# Mutating a nanobody against a DUF2190 family protein

An aspartate on a target loop stands out at this site, drawing a lysine, an arginine and a tyrosine from the starting nanobody. The target is a DUF2190 family protein from Selenomonas ruminantium, and the rest of the site mixes alanines and larger nonpolar residues with polar ones, including further aspartates.

Target sequence: MAKATFVQKGDNIDYTAAADIGYMDVVALTDRIGVALENIANGATGTVTLTGVFDFPAATGSGKALTVGEKVYWDATNSVITPTATDNIFAGYAVAAKTAAGTTARVRIG

Starting nanobody: DVQLQESGGGLVQAGGSLRLSCAASGSISGFYKVGWWRQAPGKEREFVARIYSSGSTKLADSVKGRFTISIDSAENTLALQMNRLKPEDTAVYYCFATVNRAYWGQGTQVTVSS

Modelled complex:
């Protein structure tokens, strides 16, 4: 196997922002999301976490209920968590059930 | 913050072509995805095309084979080449980008006359 060198634990990363990012904003990465742990000005580098359980705004209506352990995605257009994968960013897994009408999803990211 | 400005809209005859451009205040290479939506009078805004940071592209079925989406990294612009235009393509075309959330341009009118 290729040899690796330890750098850091990896719960958090340094992220160079392409827009003004607010504390607790979702950050879209290539195949996942993170959450900003500080305000990060456009062009600056700040801390984004890749782990943790957070409450997010959630999609509502038919087909939007969630069960514990269900894979969920971030809809950056509407700024909500959704069970719909198409055109959305993998976010993590629901850790609490949500009714179709529920406006908040509790998600473990990553 | 991220500012998006569309250009290149206008009036064109059916069968003609237009090229839309979108200039961004931030580096497009740092965006997760960029693309185009459109809204015809009395209709909801609909997806047209997008490019992910990976280079992956998608176009709506209604425009496949006629529209091409591209990024000019040197000019930091997103383009939409629209060929074989139809009256049904008449709409306000919006540039969008995703970083932490969606950012939208003001829109540019495209009108296709028969």
């Amino acid at each position: 196997m290729a040899k690796a060198t330890f750098v850091q634990k990896g719960d958090n990363i340094d992220y160079t922002a392409a827009a003004d990012i607010g504390y607790m904003d979702v950050v879209a990465l290539t195949d996942r999301i993170g959450v900003a742990l500080e305000n990060i000005a456009n062009g600056a580098t700040g801390t984004v976490t890749l782990t943790g359980v957070f409450d997010f705004p959630a999609a509502t209506g038919s087909g939007k209920a969630l069960t514990v352990g269900e894979k969920v995605y971030w809809d950056a257009t509407n700024s909500v968590i959704t069970p719909t994968a198409t055109d959305n960013i993998f976010a993590g897994y629901a850790v609490a059930a949500k009714t179709a009408a529920g406006t908040t999803a509790r998600v473990r990211i990553g | 913050d991220v500012q998006l400005q569309e250009s290149g809209g206008g009036l064109v005859q059916a069968g003609g072509s237009l090229r839309l451009s979108c200039a961004a205040s931030g580096s497009i290479s740092g965006f997760y995805k960029v693309g185009w939506w459109r809204q015809a009078p009395g209709k909801e805004r609909e997806f047209v095309a997008r490019i992910y940071s990976s280079g992956s592209t998608k176009l709506a079925d209604s425009v496949k084979g006629r529209f091409t989406i591209s990024i000019d990294s040197a000019e930091n612009t997103l383009a939409l080449q629209m060929n074989r235009l139809k009256p049904e393509d008449t709409a306000v075309y919006y540039c969008f980008a995703t970083v932490n959330r969606a950012y939208w341009g003001q829109g540019t009118q495209v009108t296709v006359s028969s």

Numbering is sequential along each chain and follows no antibody scheme. All structures and binding effects here are computed by a model rather than measured. Each candidate is made from the running best, initially the starting nanobody, and compared with it.

## 1. G30->F/Y32->I/R50->K

In the binder's CDR1 loop, G30 grazes target A18 while Y32 rests on A28, L29, T30 and I89. In CDR2, R50 forms a salt bridge with the target's loop aspartate, D87. What does G30->F/Y32->I/R50->K do?

Result: Predicted binding is reduced. The model cannot place this candidate confidently, and the loss cannot be assigned to any one mutation.

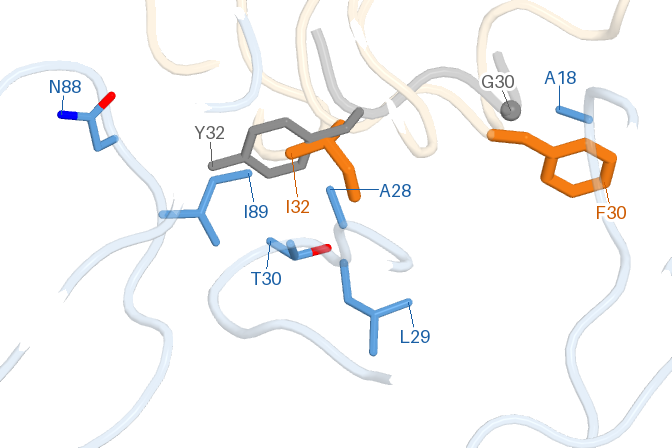
Y32->I and G30->F near target A18, A28, L29, T30 and I89, with old side chains gray, new ones orange and target residues blue. Dashes in these pictures mark polar contacts in a single prediction; the text counts only contacts that most of the models share.

## 2. Y52->S

Binder Y52, in CDR2, hydrogen-bonds to target D87. What happens when Y52->S puts the hydroxyl on a shorter side chain?

Result: The mutation reduces predicted binding, and no reliable pose emerges. Serine may be too short to reach the aspartate.

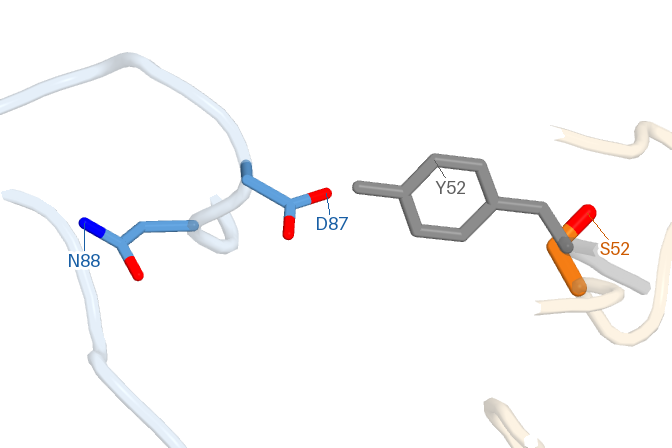
Y52->S beside target D87 and N88.

## 3. N100->F

In CDR3, binder N100 lies against target I21 and hydrogen-bonds to D25 and the backbone of D20. How does the aromatic replacement N100->F fare?

Result: Predicted binding is reduced. The new contacts are uncertain, but a phenyl ring cannot make the amide's hydrogen bonds and may be too bulky here.

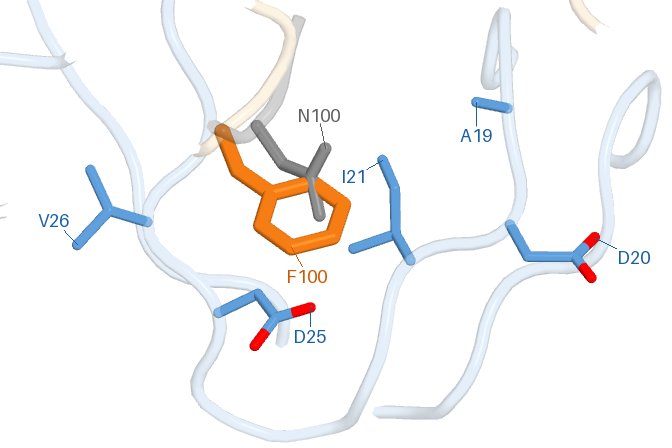
N100->F among target D20, I21 and D25.

## 4. R50->K

Binder R50 pairs with target D87. What does R50->K, which keeps the positive charge, do alone?

Result: It reduces predicted binding and leaves the pose unresolved. Charge alone seems insufficient, perhaps because arginine's longer reach and flat guanidinium group suit the carboxylate better.

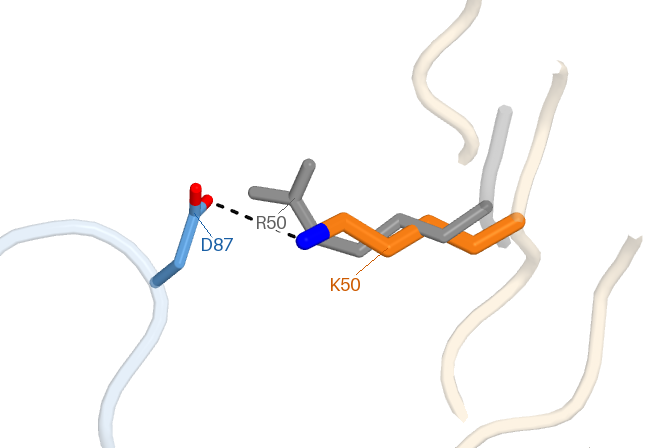
R50->K next to target D87.

## 5. Y103->L

Binder Y103, in CDR3, sits against target A19. What follows when Y103->L trades the ring for a branched aliphatic group?

Result: Predicted binding is reduced, with no dependable structure to inspect. A broad ring may cover the small alanine better than leucine can.

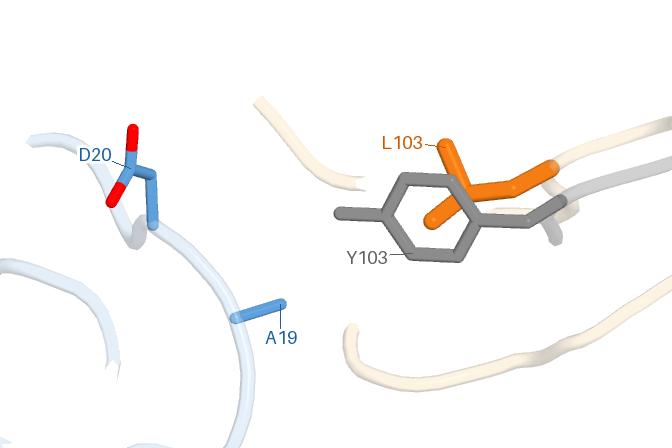
Y103->L near target A19 and D20.

## 6. Y32->N

Binder Y32 covers target A28, L29, T30 and I89. How does the smaller, polar side chain of Y32->N compare?

Result: This candidate has reduced predicted binding and no settled placement. Asparagine probably offers too little surface to this largely nonpolar patch.

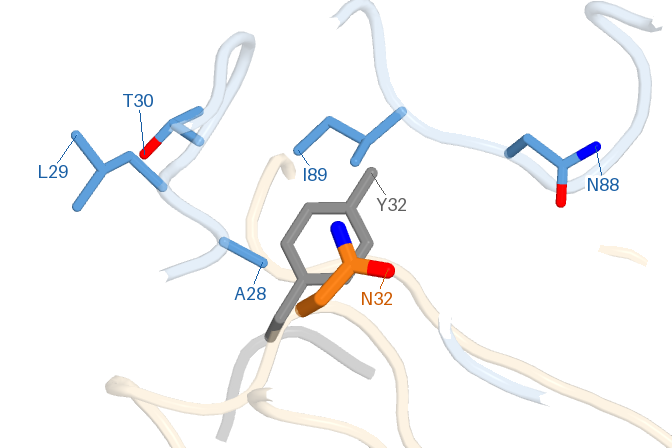
Y32->N with target A28, L29, T30 and I89.

## 7. S27->P/Y52->K/T57->I

Binder S27 in CDR1 and T57 in CDR2 have no consistent target contact, while Y52 hydrogen-bonds to target D87. What comes of S27->P/Y52->K/T57->I?

Result: Predicted binding is improved, and this candidate becomes the running best. P27 and I57 still make no lasting contact, and K52 only brushes D87. A long, positive side chain may suit the aspartate in a way serine did not, but the contacts do not explain the gain, and no mutation can be credited separately.

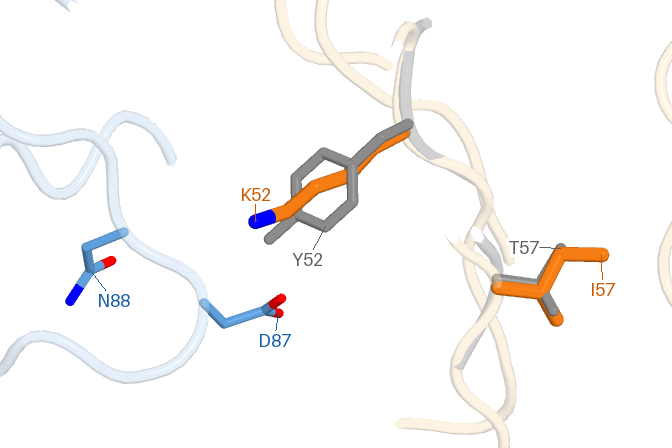
Y52->K and T57->I, shown with target D87 and N88.

## 8. Y32->H/R101->Y/Y103->L

Binder Y32 now rests on target A28 and I89. In CDR3, R101 skims target A76 and S79, and Y103 meets A19. What is the effect of Y32->H/R101->Y/Y103->L?

Result: Predicted binding is greatly reduced, and the model finds no convincing pose. Y103->L was unfavorable alone and may contribute, though the share of each mutation is unknown.

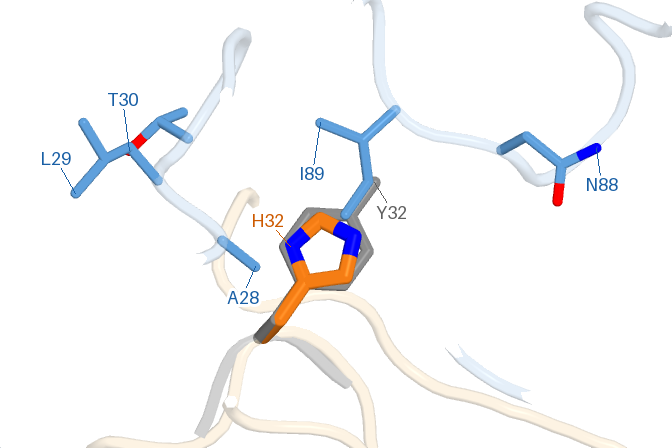
Y32->H, laid onto the earlier design's pose, near target A28, L29, T30 and I89.

## 9. Y32->F

With binder Y32 against target A28 and I89, what happens when Y32->F removes only its hydroxyl?

Result: Predicted binding is reduced. The ring alone appears insufficient, although without a trustworthy pose the hydroxyl's role remains unexplained.

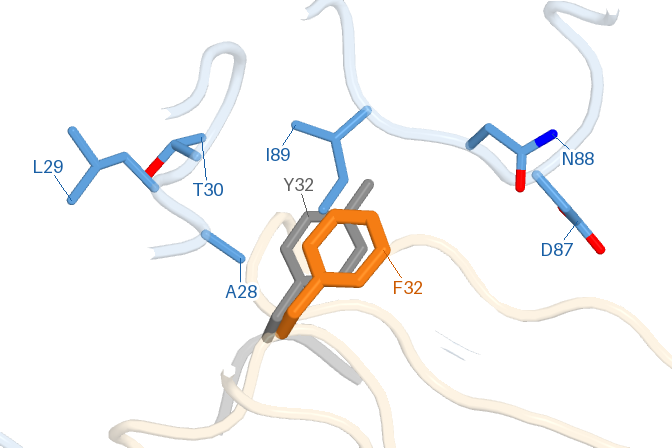
Y32->F amid target A28, T30, D87, N88 and I89.

## 10. Y32->W/R50->H/N100->W

Binder Y32 touches target A28 and I89, R50 pairs with D87, and N100 contacts I21 while hydrogen-bonding to D25. How does Y32->W/R50->H/N100->W fare?

Result: Together they sharply reduce predicted binding, and the new contacts cannot be established. The tryptophans may crowd the interface, and the shorter, mostly neutral histidine is unlikely to keep the salt bridge, but these effects cannot be separated.

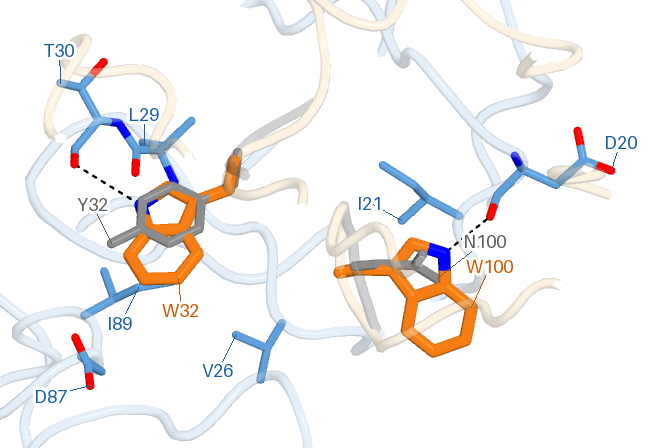
Y32->W and N100->W with target D20, I21, L29, T30 and I89.

## 11. F31->P

Binder F31, in CDR1, leans on target A18. What does F31->P do?

Result: Predicted binding is reduced by a large margin, with no reliable placement. Proline removes the aromatic surface and restricts the backbone, which could also displace the neighboring binder Y32.

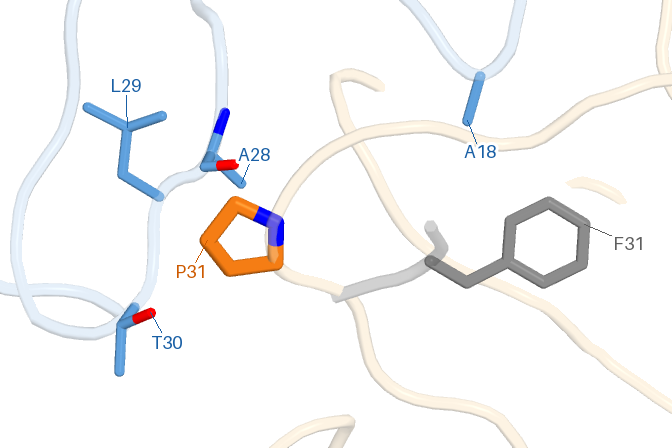
F31->P, overlaid on the earlier design's pose, beside target A18, A28, L29 and T30.

## 12. A102->G

Binder A102, in CDR3, touches target T77. What follows when A102->G removes its methyl group?

Result: The mutation reduces predicted binding. The pose is uncertain, but glycine may both give up a small contact and loosen the loop.

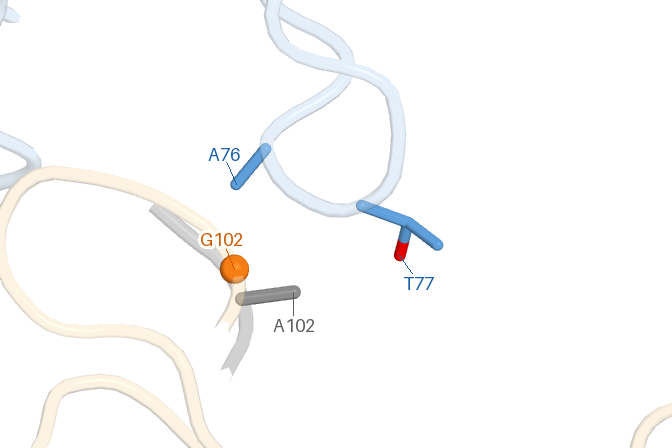
A102->G near target A76 and T77.

## 13. K33->N

Binder K33, in CDR1, forms a salt bridge with target D87. How does the neutral replacement K33->N compare?

Result: Predicted binding is improved, so the mutation joins the running best. N33 has no persistent target contact. Elsewhere, binder K58 gains a salt bridge with D87 and binder V99 gains a backbone-to-backbone hydrogen bond with target A28. Binder R50 loses its bridge to D87, and binder T98 no longer rests on target A76. Removing one of several positive charges around the aspartate may let the interface settle differently.

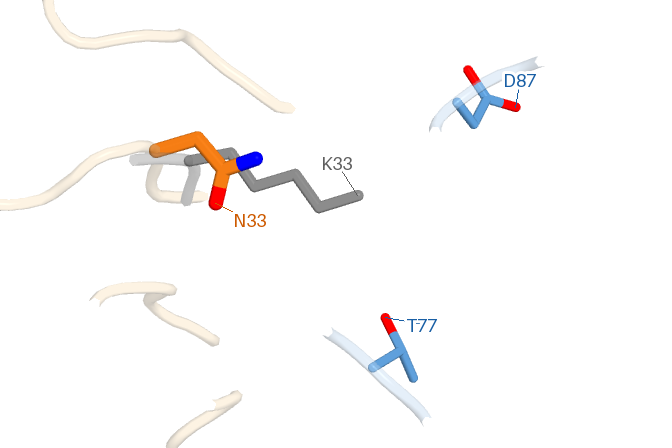
K33->N with target T77 and D87.

## 14. N33->M

Binder N33 has no steady partner on the target. What happens when N33->M introduces a longer, nonpolar side chain?

Result: This improves predicted binding, and M33 is carried forward. It only grazes target T77, but binder Y32 adds contact with target A76, and binder R50 and K52 both gain salt bridges to D87. Binder V99 loses its contact with target A18. The benefit may be indirect, with an uncharged methionine helping to position its neighbors without competing for the aspartate.

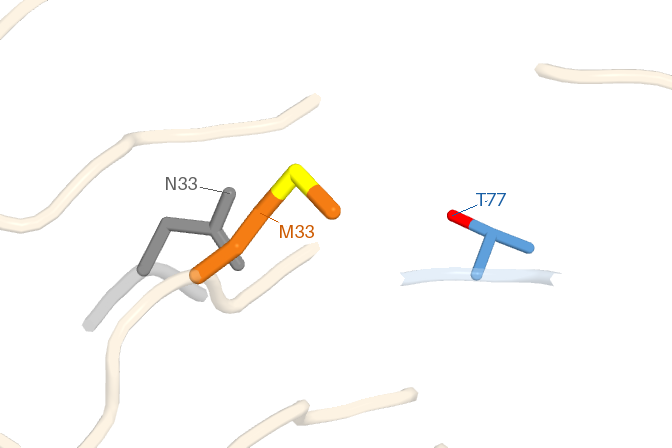
N33->M beside target T77.

## 15. N100->Q

Binder N100 fits against target I21 and D25, hydrogen-bonding to D25 and the D20 backbone. What does N100->Q, the same amide with an extra methylene, do?

Result: Predicted binding is greatly reduced, and no clear pose is found. Taken with the phenylalanine result, this suggests that the position needs both a polar group and a short reach.

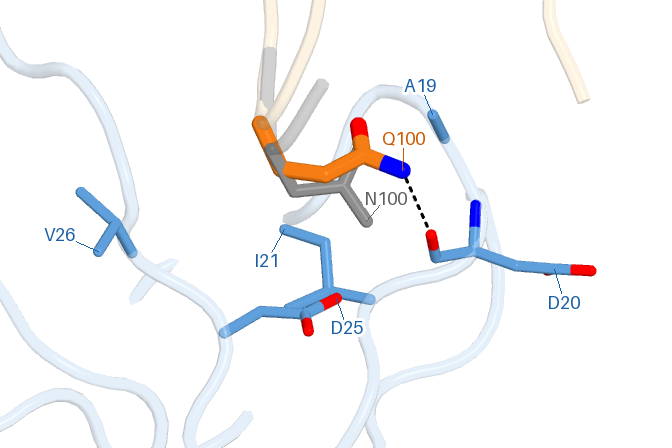
N100->Q among target D20, I21 and D25.

## 16. F31->W/K52->R/S54->Q

Binder F31 rests on target A18, K52 pairs with D87, and S54 in CDR2 lightly touches T30. What comes of enlarging all three with F31->W/K52->R/S54->Q?

Result: The combination strongly reduces predicted binding. Added bulk may disturb the fit, but the pose is unresolved and none of these mutations is tested alone.

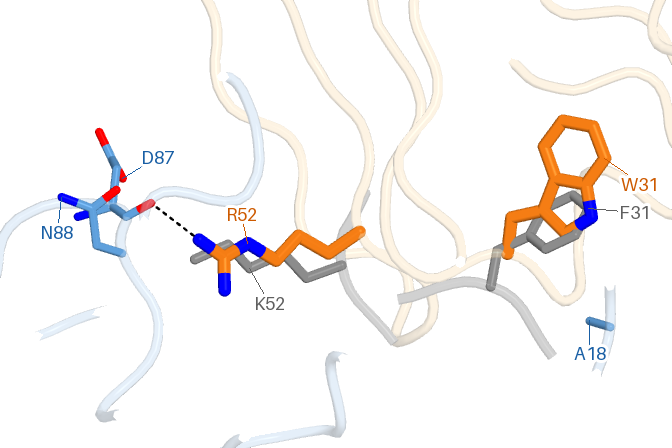
K52->R and F31->W with target A18, D87 and N88.

## 17. Y32->R

Binder Y32 now spans target A28, L29, T30, A76 and I89. How does Y32->R, which brings a flexible, charged side chain, fare?

Result: Predicted binding is much reduced, and the model cannot seat the candidate reliably. Arginine probably sacrifices the ring's packing while placing a charge against a mostly nonpolar surface.

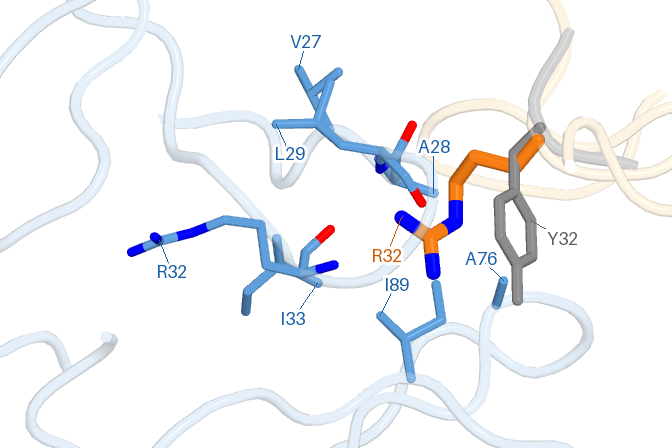
Binder Y32->R, laid onto the earlier design's pose, near the target's A28, L29, R32, A76 and I89.

## The resulting design

Candidate 14 is the best overall and differs from the start by S27->P/K33->M/Y52->K/T57->I. Its predicted binding is greatly improved over the starting nanobody, and the modelled interface is moderately confident.

Final sequence: DVQLQESGGGLVQAGGSLRLSCAASGPISGFYMVGWWRQAPGKEREFVARIKSSGSIKLADSVKGRFTISIDSAENTLALQMNRLKPEDTAVYYCFATVNRAYWGQGTQVTVSS

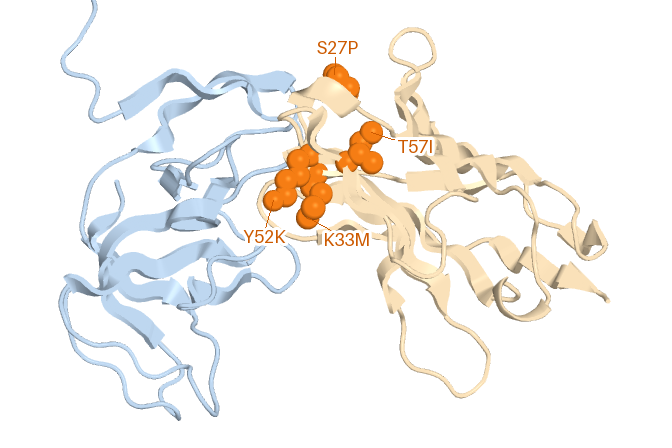
The whole final complex, with the target pale blue, the binder pale orange and side chains that differ from the start as orange spheres.

## What does this target want from a binder?

The predictions favor tyrosine at binder position 32, covering the target patch of A28, L29, T30, A76 and I89. They favor asparagine at binder position 100, hydrogen-bonding to target D25 and the D20 backbone. Even close relatives, phenylalanine at 32 and glutamine at 100, reduce predicted binding. The binder's aromatic F31 and Y103 appear to suit target A18 and A19, while binder T98 rests on target A76 and the V99 backbone bonds to target A28.

Around target D87, the predictions favor arginine at binder position 50 and accommodate lysine at 52, although that lysine's gain comes together with P27 and I57. More positive charge is not always better, since binder position 33 prefers methionine to asparagine, and asparagine to a lysine that forms a salt bridge.

The predictions argue against a small polar or positively charged residue at binder position 32, a larger side chain at 100, proline at 31, lysine at 50, serine at 52, glycine at 102 and leucine at 103.